# Nanobody variants against SinR

The target was the bacterial HTH-type transcriptional regulator SinR.

Target sequence: MVRKSSDSLRTVLAENIKTFRREKGFSQEELAERCGLHRTYIGSVERHERNVTLSTLEVLASTLGVTVPELLTERESPSNNEQMGKLE

Starting nanobody, numbered sequentially along the chain: EVQLVESGGGLVQAGGSLRLFCAASGFTDDAWLIAWLRQAPGKRREWVAYINFLDETNYADSVRDRFTISRDNAKNTVSLQMNSLKPEDTAIYFCAAKDLLKSPSFRYIDNLDHWGQGTQVTVSS

Predicted structure:
């Protein structure tokens, strides 16, 4: 039986936060200011260096206008197969 | 139902110290931020310091080396230790709170959800 590790979930979270933040046009500094967290904390999450609490997930999701499941779900359609063709 | 009650204000001589307290109750979750703001006579309200549920703190430049915000979870209080006070620090000091789960994407400090009534701090020469 293969179990997902926290490192795998940290990677999914980090990529999704970057994606949603950039869709909003936020720098790490702007995201931090809007969600009441330090920029260095946002940076460490985006470098998959932190386990976050559920409360932190809820704050990030709320600020980014998404749900917690969306933050934790690997993004698929253009990412999985089209990434091989999207080295632009 | 969130209630914030400030205390510890008063009169102090320049160069002195004062500690403000903010008793906070009624939070339904732990994703909160507590801020101290102040308003001097004839001036706009300005932020002073904040602390969030991760114990991350920030300070206005004018107070950074003189004021310390901290919390005591056992007593549900946030305090502001004010050292090296100057007459320019004279103001009504407000404790305010933001529920960080209430996001639309405004700057958190500009959209604080709950406010106390304020406590006067007067620094004499």

All structures and binding outcomes described here were computed, not measured.

## 1. A31->N

With A31->N, predicted binding deteriorated relative to the starting design. In the binder's CDR1 loop, A31 had only grazed target V59, and the asparagine variant could not be placed reliably on SinR. A larger, polar side chain may have been a poor neighbour for that valine, though so light a contact explained little.

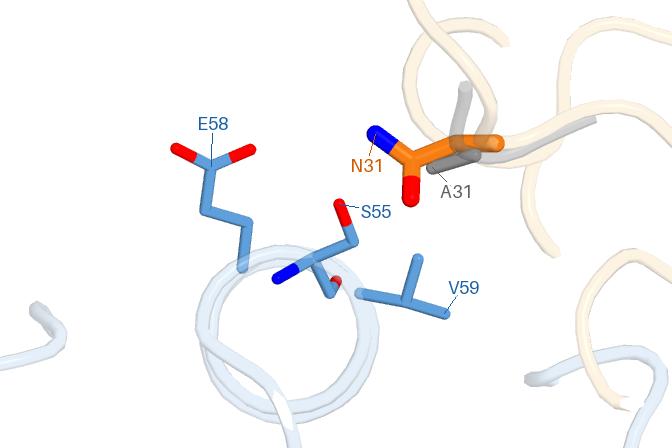
A31->N near target S55, E58 and V59, with the old side chain in gray, the new one in orange and target residues in blue. Here and below, any dashes link polar atoms that lie close in one sampled model; the description keeps to bonds found in a majority of the models.

## 2. E56->I

The E56->I variant, modelled in complex with the target, was seemingly a weaker binder than the start. Binder E56, in CDR2, had rested against target H38 and hydrogen-bonded to its backbone. Isoleucine's side chain cannot form that bond, which may explain why no dependable binding pose emerged.

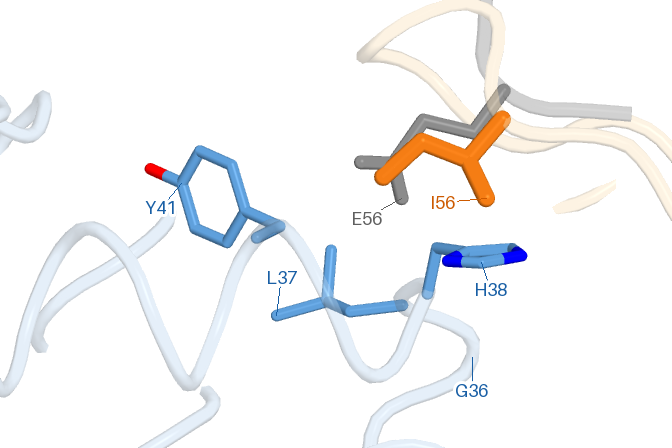
E56->I beside target G36, L37, H38 and Y41.

## 3. F53->V/E56->D

The takeaway for F53->V/E56->D was that predicted binding deteriorated. In CDR2, binder F53 had lain against target S55, T56 and V59. Valine offers less surface than the ring, while aspartate keeps the charge of binder E56 but has less reach toward target H38. The resulting pose was uncertain, and either shortening could have been responsible.

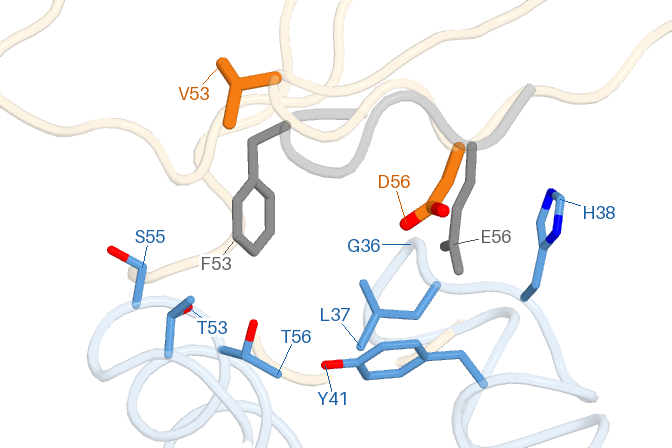
F53->V/E56->D laid onto the earlier design's pose, near target H38, S55 and T56.

## 4. E56->S/Y108->K

For E56->S/Y108->K, computed binding fell below that of the best design so far. Binder Y108, in CDR3, had leaned on target E33 and G36. Lysine could in principle pair with that glutamate, but no convincing complex formed. Serine may have been too short to reach the backbone of target H38, although the effects of the replacements could not be separated.

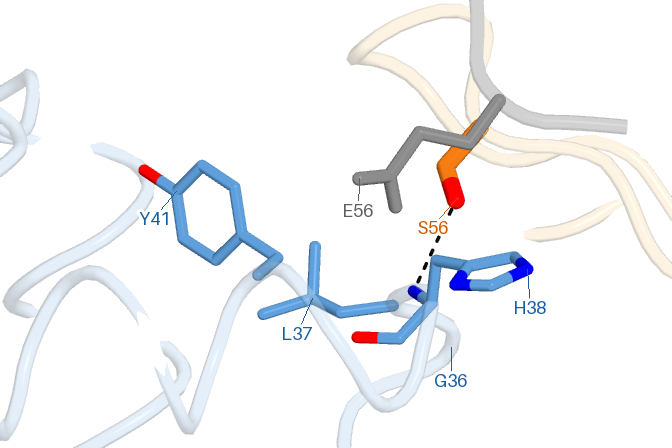
E56->S with target G36, L37, H38 and Y41.

## 5. D30->T

Modelled with the target, the D30->T variant seemed about as good a binder as the start. Binder D30, in CDR1, had hydrogen-bonded to target S55, and threonine did the same. This suggested that a hydroxyl could serve here and the negative charge was dispensable. The starting design was retained.

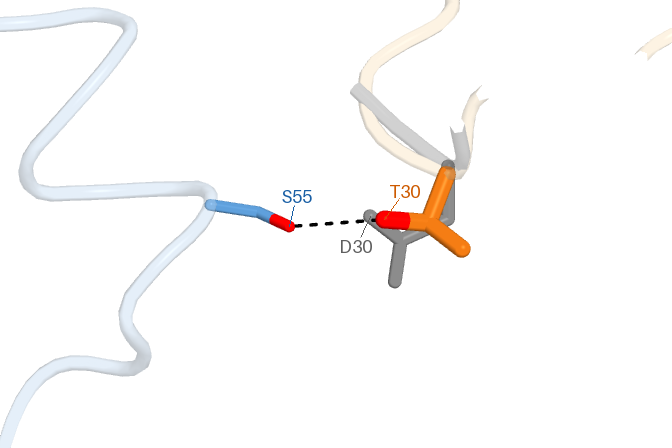
D30->T next to target S55.

## 6. E56->N

For E56->N, the result was weaker predicted binding. The binder's glutamate had engaged target H38, whereas the asparagine variant had no well-defined placement. Asparagine can form hydrogen bonds but is shorter and neutral, so polarity alone was apparently insufficient.

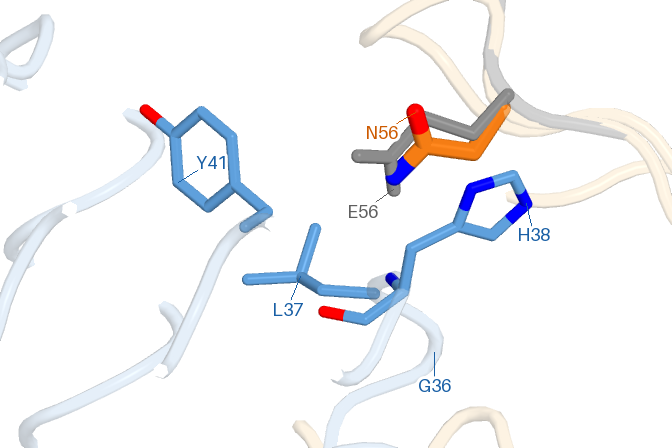
E56->N superimposed on the earlier design's pose, with target G36, L37, H38 and Y41.

## 7. E56->T/N58->T

Relative to the best design so far, E56->T/N58->T lowered expected binding. Both CDR2 residues had met target H38, binder E56 through packing and a hydrogen bond, and binder N58 only faintly. The variant's orientation was unclear. Losing the glutamate seemed the likelier cause, but N58->T was not tested alone.

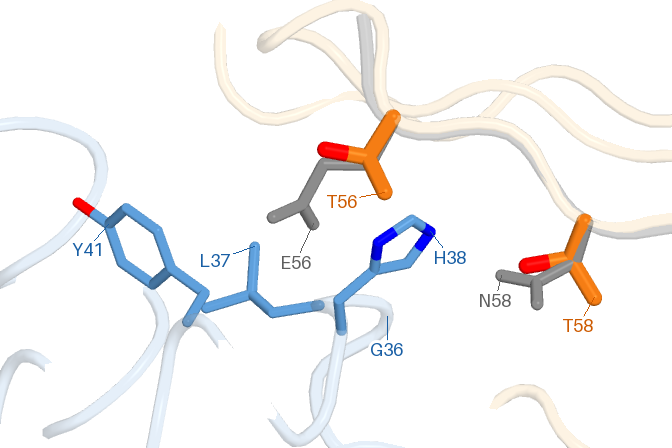
E56->T/N58->T laid onto the earlier design's pose, around target L37, H38 and Y41.

## 8. E56->L

The modelled E56->L variant appeared to bind more weakly than the start. Leucine is close to glutamate in size, yet it gave no trustworthy pose. As with isoleucine, hydrocarbon bulk seemed unable to stand in for the binder's polar contact with the backbone of target H38.

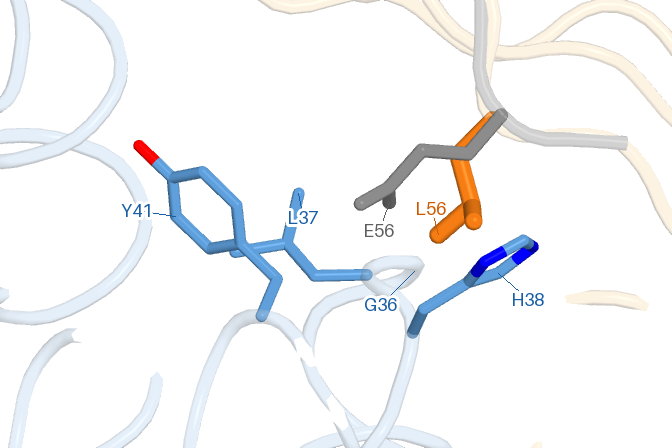
E56->L placed on the earlier design's pose, beside target G36, L37, H38 and Y41.

## 9. L54->Y/E56->N

The upshot of L54->Y/E56->N was a decline in predicted binding. Binder L54, in CDR2, had nestled against target L37 and Y41, a natural setting for a hydrophobic residue. The new contacts could not be assigned with confidence. Since E56->N had already fared worse alone, this said little about the tyrosine.

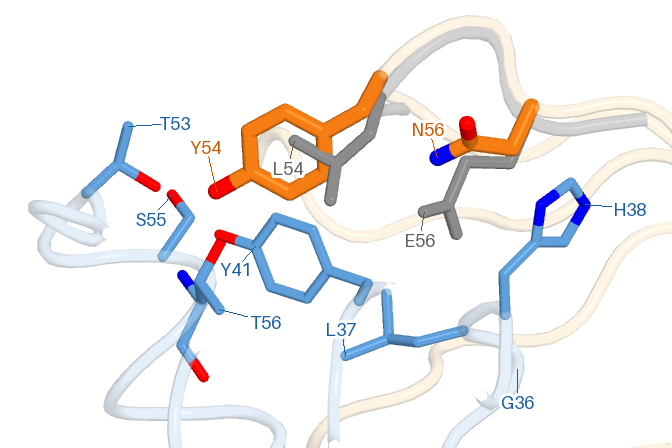
L54->Y/E56->N overlaid on the earlier design's pose, near target L37, H38 and Y41.

## 10. E56->P/K102->H

With E56->P/K102->H, computed binding deteriorated against the best design so far, still the starting sequence. Binder K102, in CDR3, had made no consistent contact with SinR, and the variant lacked a reliable pose. Proline was the more plausible culprit, since it removes the side-chain bond to target H38 and constrains the loop's backbone.

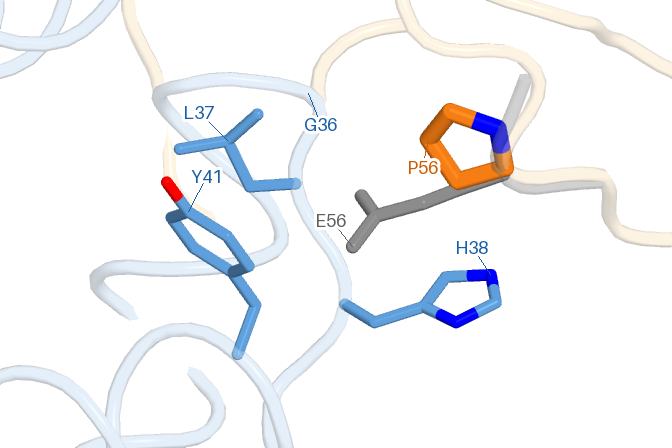
E56->P laid onto the earlier design's pose, with target G36, L37, H38 and Y41.

## 11. F106->G

The F106->G variant, modelled in complex with the target, was seemingly a stronger binder. This CDR3 position only brushed target R34, both before and after. The gains came elsewhere: binder F53 now met target L37, binder L100 met target G36, and binder R107 met target E33. Exchanging a bulky, little-used ring for flexible glycine may have let the loops settle closer. The replacement was carried forward.

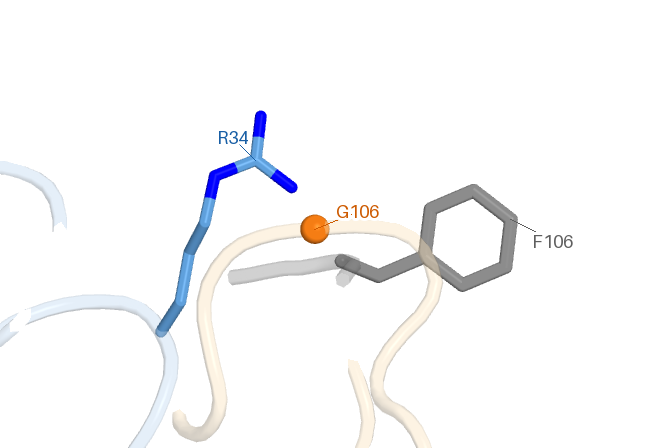
F106->G beside target R34.

## 12. F53->S

The takeaway for F53->S was that predicted binding deteriorated sharply. The binder's ring had spanned target L37, S55, T56 and V59, and with serine no credible complex emerged. A small, polar side chain probably could not cover this partly hydrophobic patch, a reading also consistent with the earlier variant containing valine here.

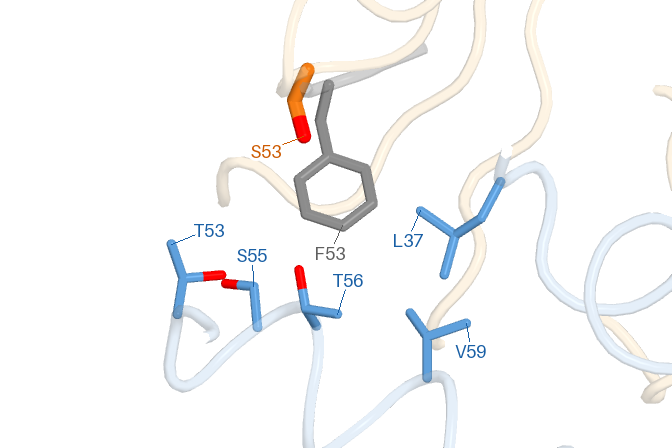
F53->S among target L37, S55, T56 and V59.

## 13. S103->P/Y108->H

With S103->P/Y108->H, predicted binding improved on the best design so far. In CDR3, proline skimmed target S62 just as serine had. Binder Y108 had been lying against target E33 and G36, with a backbone-to-backbone hydrogen bond to that glutamate. Histidine instead bonded to the backbone of target R34 and pressed against R34 and C35, while binder L100 lost its contact with target G36.

The smaller ring may have fitted this helix end better, or proline may have steadied the loop. Neither effect was isolated, and both replacements were kept.

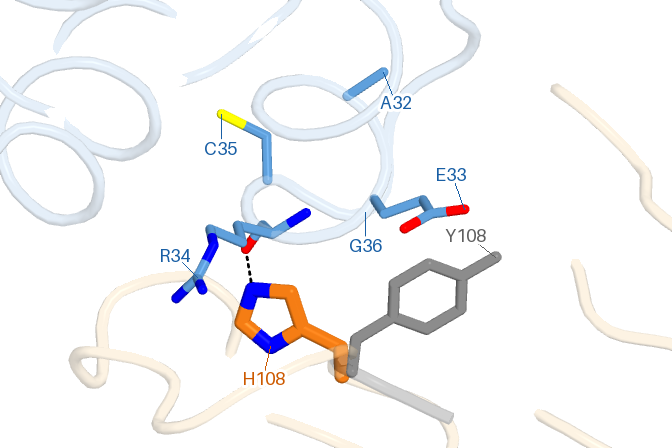
Y108->H with target E33, R34, C35 and G36.

## 14. L33->W

In the model, the L33->W variant looked a far weaker binder than the best design so far. Binder L33, in CDR1, had made only glancing contact with target G36, and the tryptophan variant could not be positioned with any certainty. A light contact need not mean spare room, and the large ring may have crowded the target or the binder's own loops.

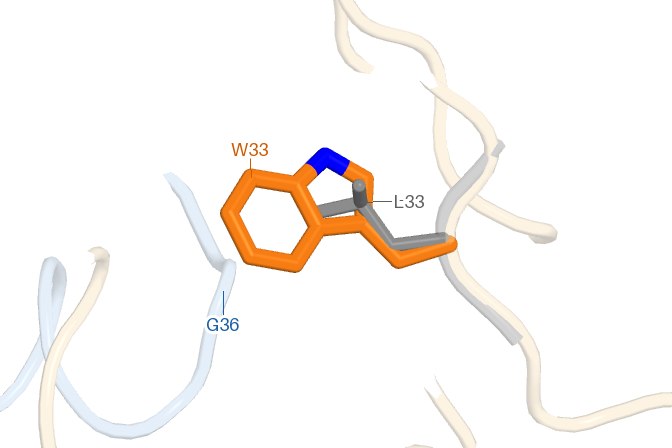
L33->W superimposed on the earlier design's pose, near target G36.

## 15. D29->H

For D29->H, the result was better predicted binding. Neither residue at this CDR1 position touched SinR consistently, and binder R107 lost its contact with target E33, so the contacts did not explain the gain. An indirect effect of charge or loop shape was possible. The replacement joined the best design so far.

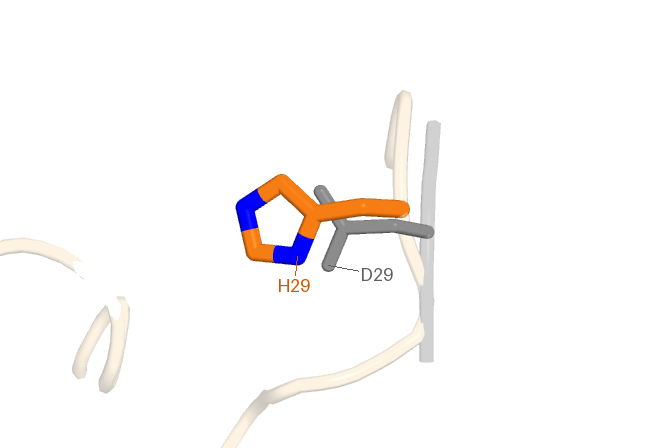
D29->H, with no target residue close enough to be drawn.

## 16. E56->R

Relative to the best design so far, E56->R caused a large drop in expected binding. Where binder E56 had held target H38, the variant offered no dependable arrangement. Arginine is longer, reverses the charge and donates hydrogen bonds where glutamate accepts them. Any of these differences could have spoiled the fit.

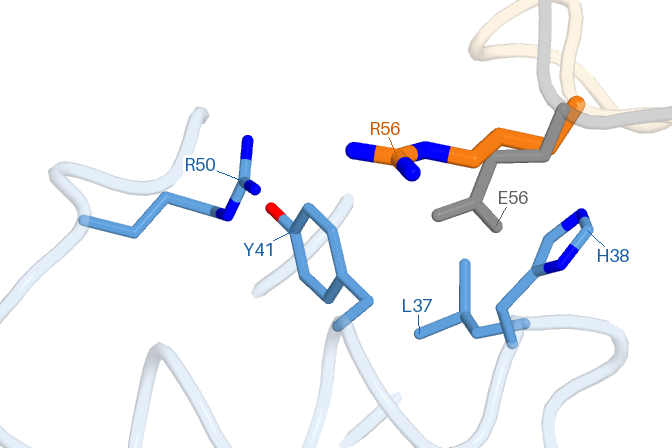
E56->R near target L37, H38, Y41 and R50.

## 17. E56->I/T57->A

The E56->I/T57->A variant, modelled with SinR, was seemingly a much weaker binder. Binder T57, in CDR2, had bonded to target H38 through its own backbone, which alanine could in principle still do, but the pose was unresolved. E56->I had already been unfavorable alone. Because that test used an earlier design, the steeper fall could not be assigned to alanine.

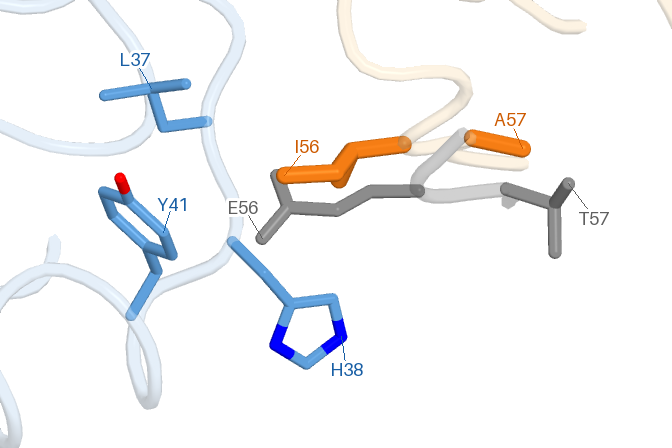
E56->I/T57->A beside target L37, H38 and Y41.

## 18. L101->K/H108->V

The upshot of L101->K/H108->V was improved predicted binding. In CDR3, binder L101 had rested on target E58 and V59. Lysine lay along target S55 and E58, formed a salt bridge with that glutamate and preserved the backbone hydrogen bond to target S62.

Binder H108 had by now been packing only against target R34. Valine covered target R34, C35 and G36, and its backbone bonded to that of target E33. Binder L33, P103 and R107 also gained packing against target G36, S62 and E33, respectively, while binder F53 lost target L37. Charge pairing and a more compact fit at the helix end may both have helped, and the replacements were carried forward together.

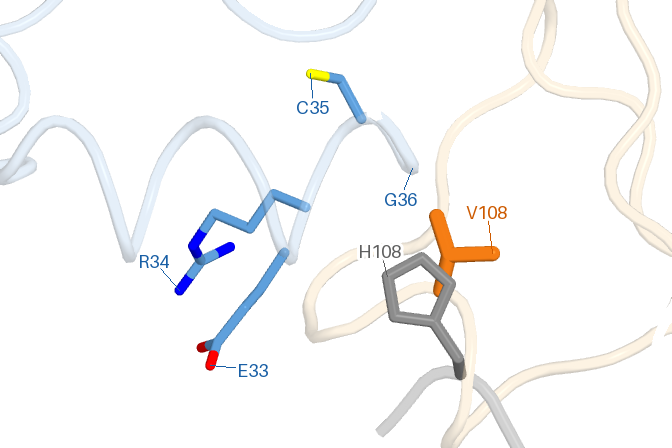
H108->V with target E33, R34, C35 and G36.

## 19. L100->I

With L100->I, computed binding deteriorated relative to the best design so far. Both side chains at this CDR3 position sat against target V59, so the contacts left the decline unexplained. Isoleucine branches closer to the backbone, which may have suited the loop less well. Leucine was retained.

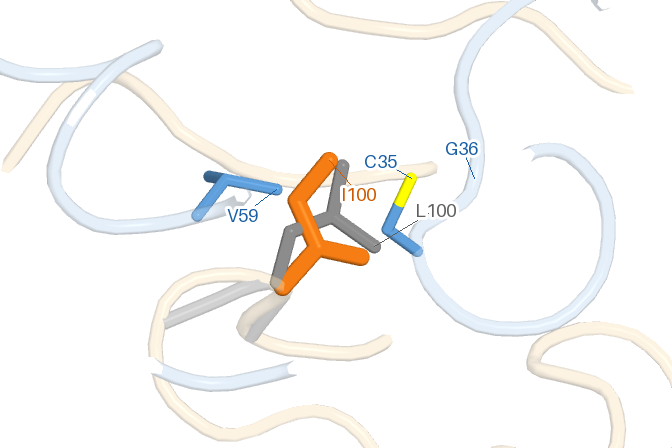
L100->I near target C35, G36 and V59.

## The final design

The best design overall was variant 18, carrying D29->H/L101->K/S103->P/F106->G/Y108->V relative to the start. It was predicted to bind far better than the starting nanobody, and its interface was modelled with confidence.

Final sequence: EVQLVESGGGLVQAGGSLRLFCAASGFTHDAWLIAWLRQAPGKRREWVAYINFLDETNYADSVRDRFTISRDNAKNTVSLQMNSLKPEDTAIYFCAAKDLKKPPSGRVIDNLDHWGQGTQVTVSS

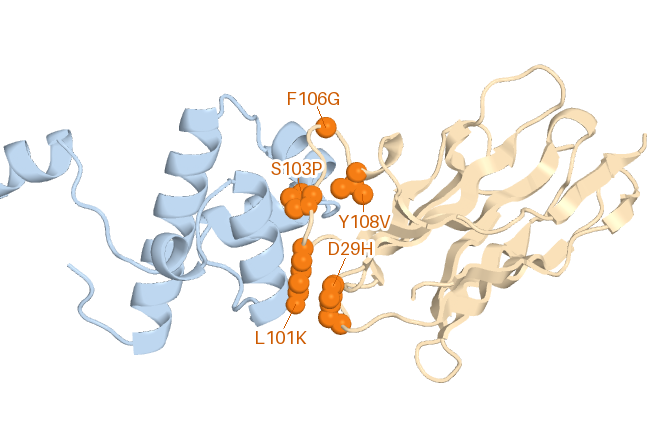
The whole final complex, with the target in pale blue, the binder in pale orange and side chains that differ from the start as orange spheres.

## What SinR wants from a binder

The predictions favored an unchanged CDR2 against the target loop from G36 to H38. Glutamate at binder position 56 was the clearest preference: every variant that replaced it fared worse, suggesting a need for both its reach and its hydrogen-bond acceptor. Binder F53 appeared to supply needed aromatic bulk against target T56 and V59, with hydrophobic binder L54 against target Y41. Polar contacts surrounded these, from binder N52 to the backbone of target G36 and from binder T57 and N58 to target H38.

In CDR3, the favored combination placed binder L100 on target V59, positively charged binder K101 by target E58, and binder P103 on target S62. Binder R107 and the compact V108 together covered target E33 through G36. Glycine at binder position 106 helped on its own, whereas the replacements at 101, 103 and 108 were only assessed in pairs. In CDR1, either aspartate or threonine at position 30 could bond to target S55, and histidine was preferred to aspartate at 29 for reasons that remained unclear.

On the binder, the predictions argued against replacing E56, shrinking F53, putting asparagine at 31 or tryptophan at 33, and even exchanging leucine for isoleucine at 100.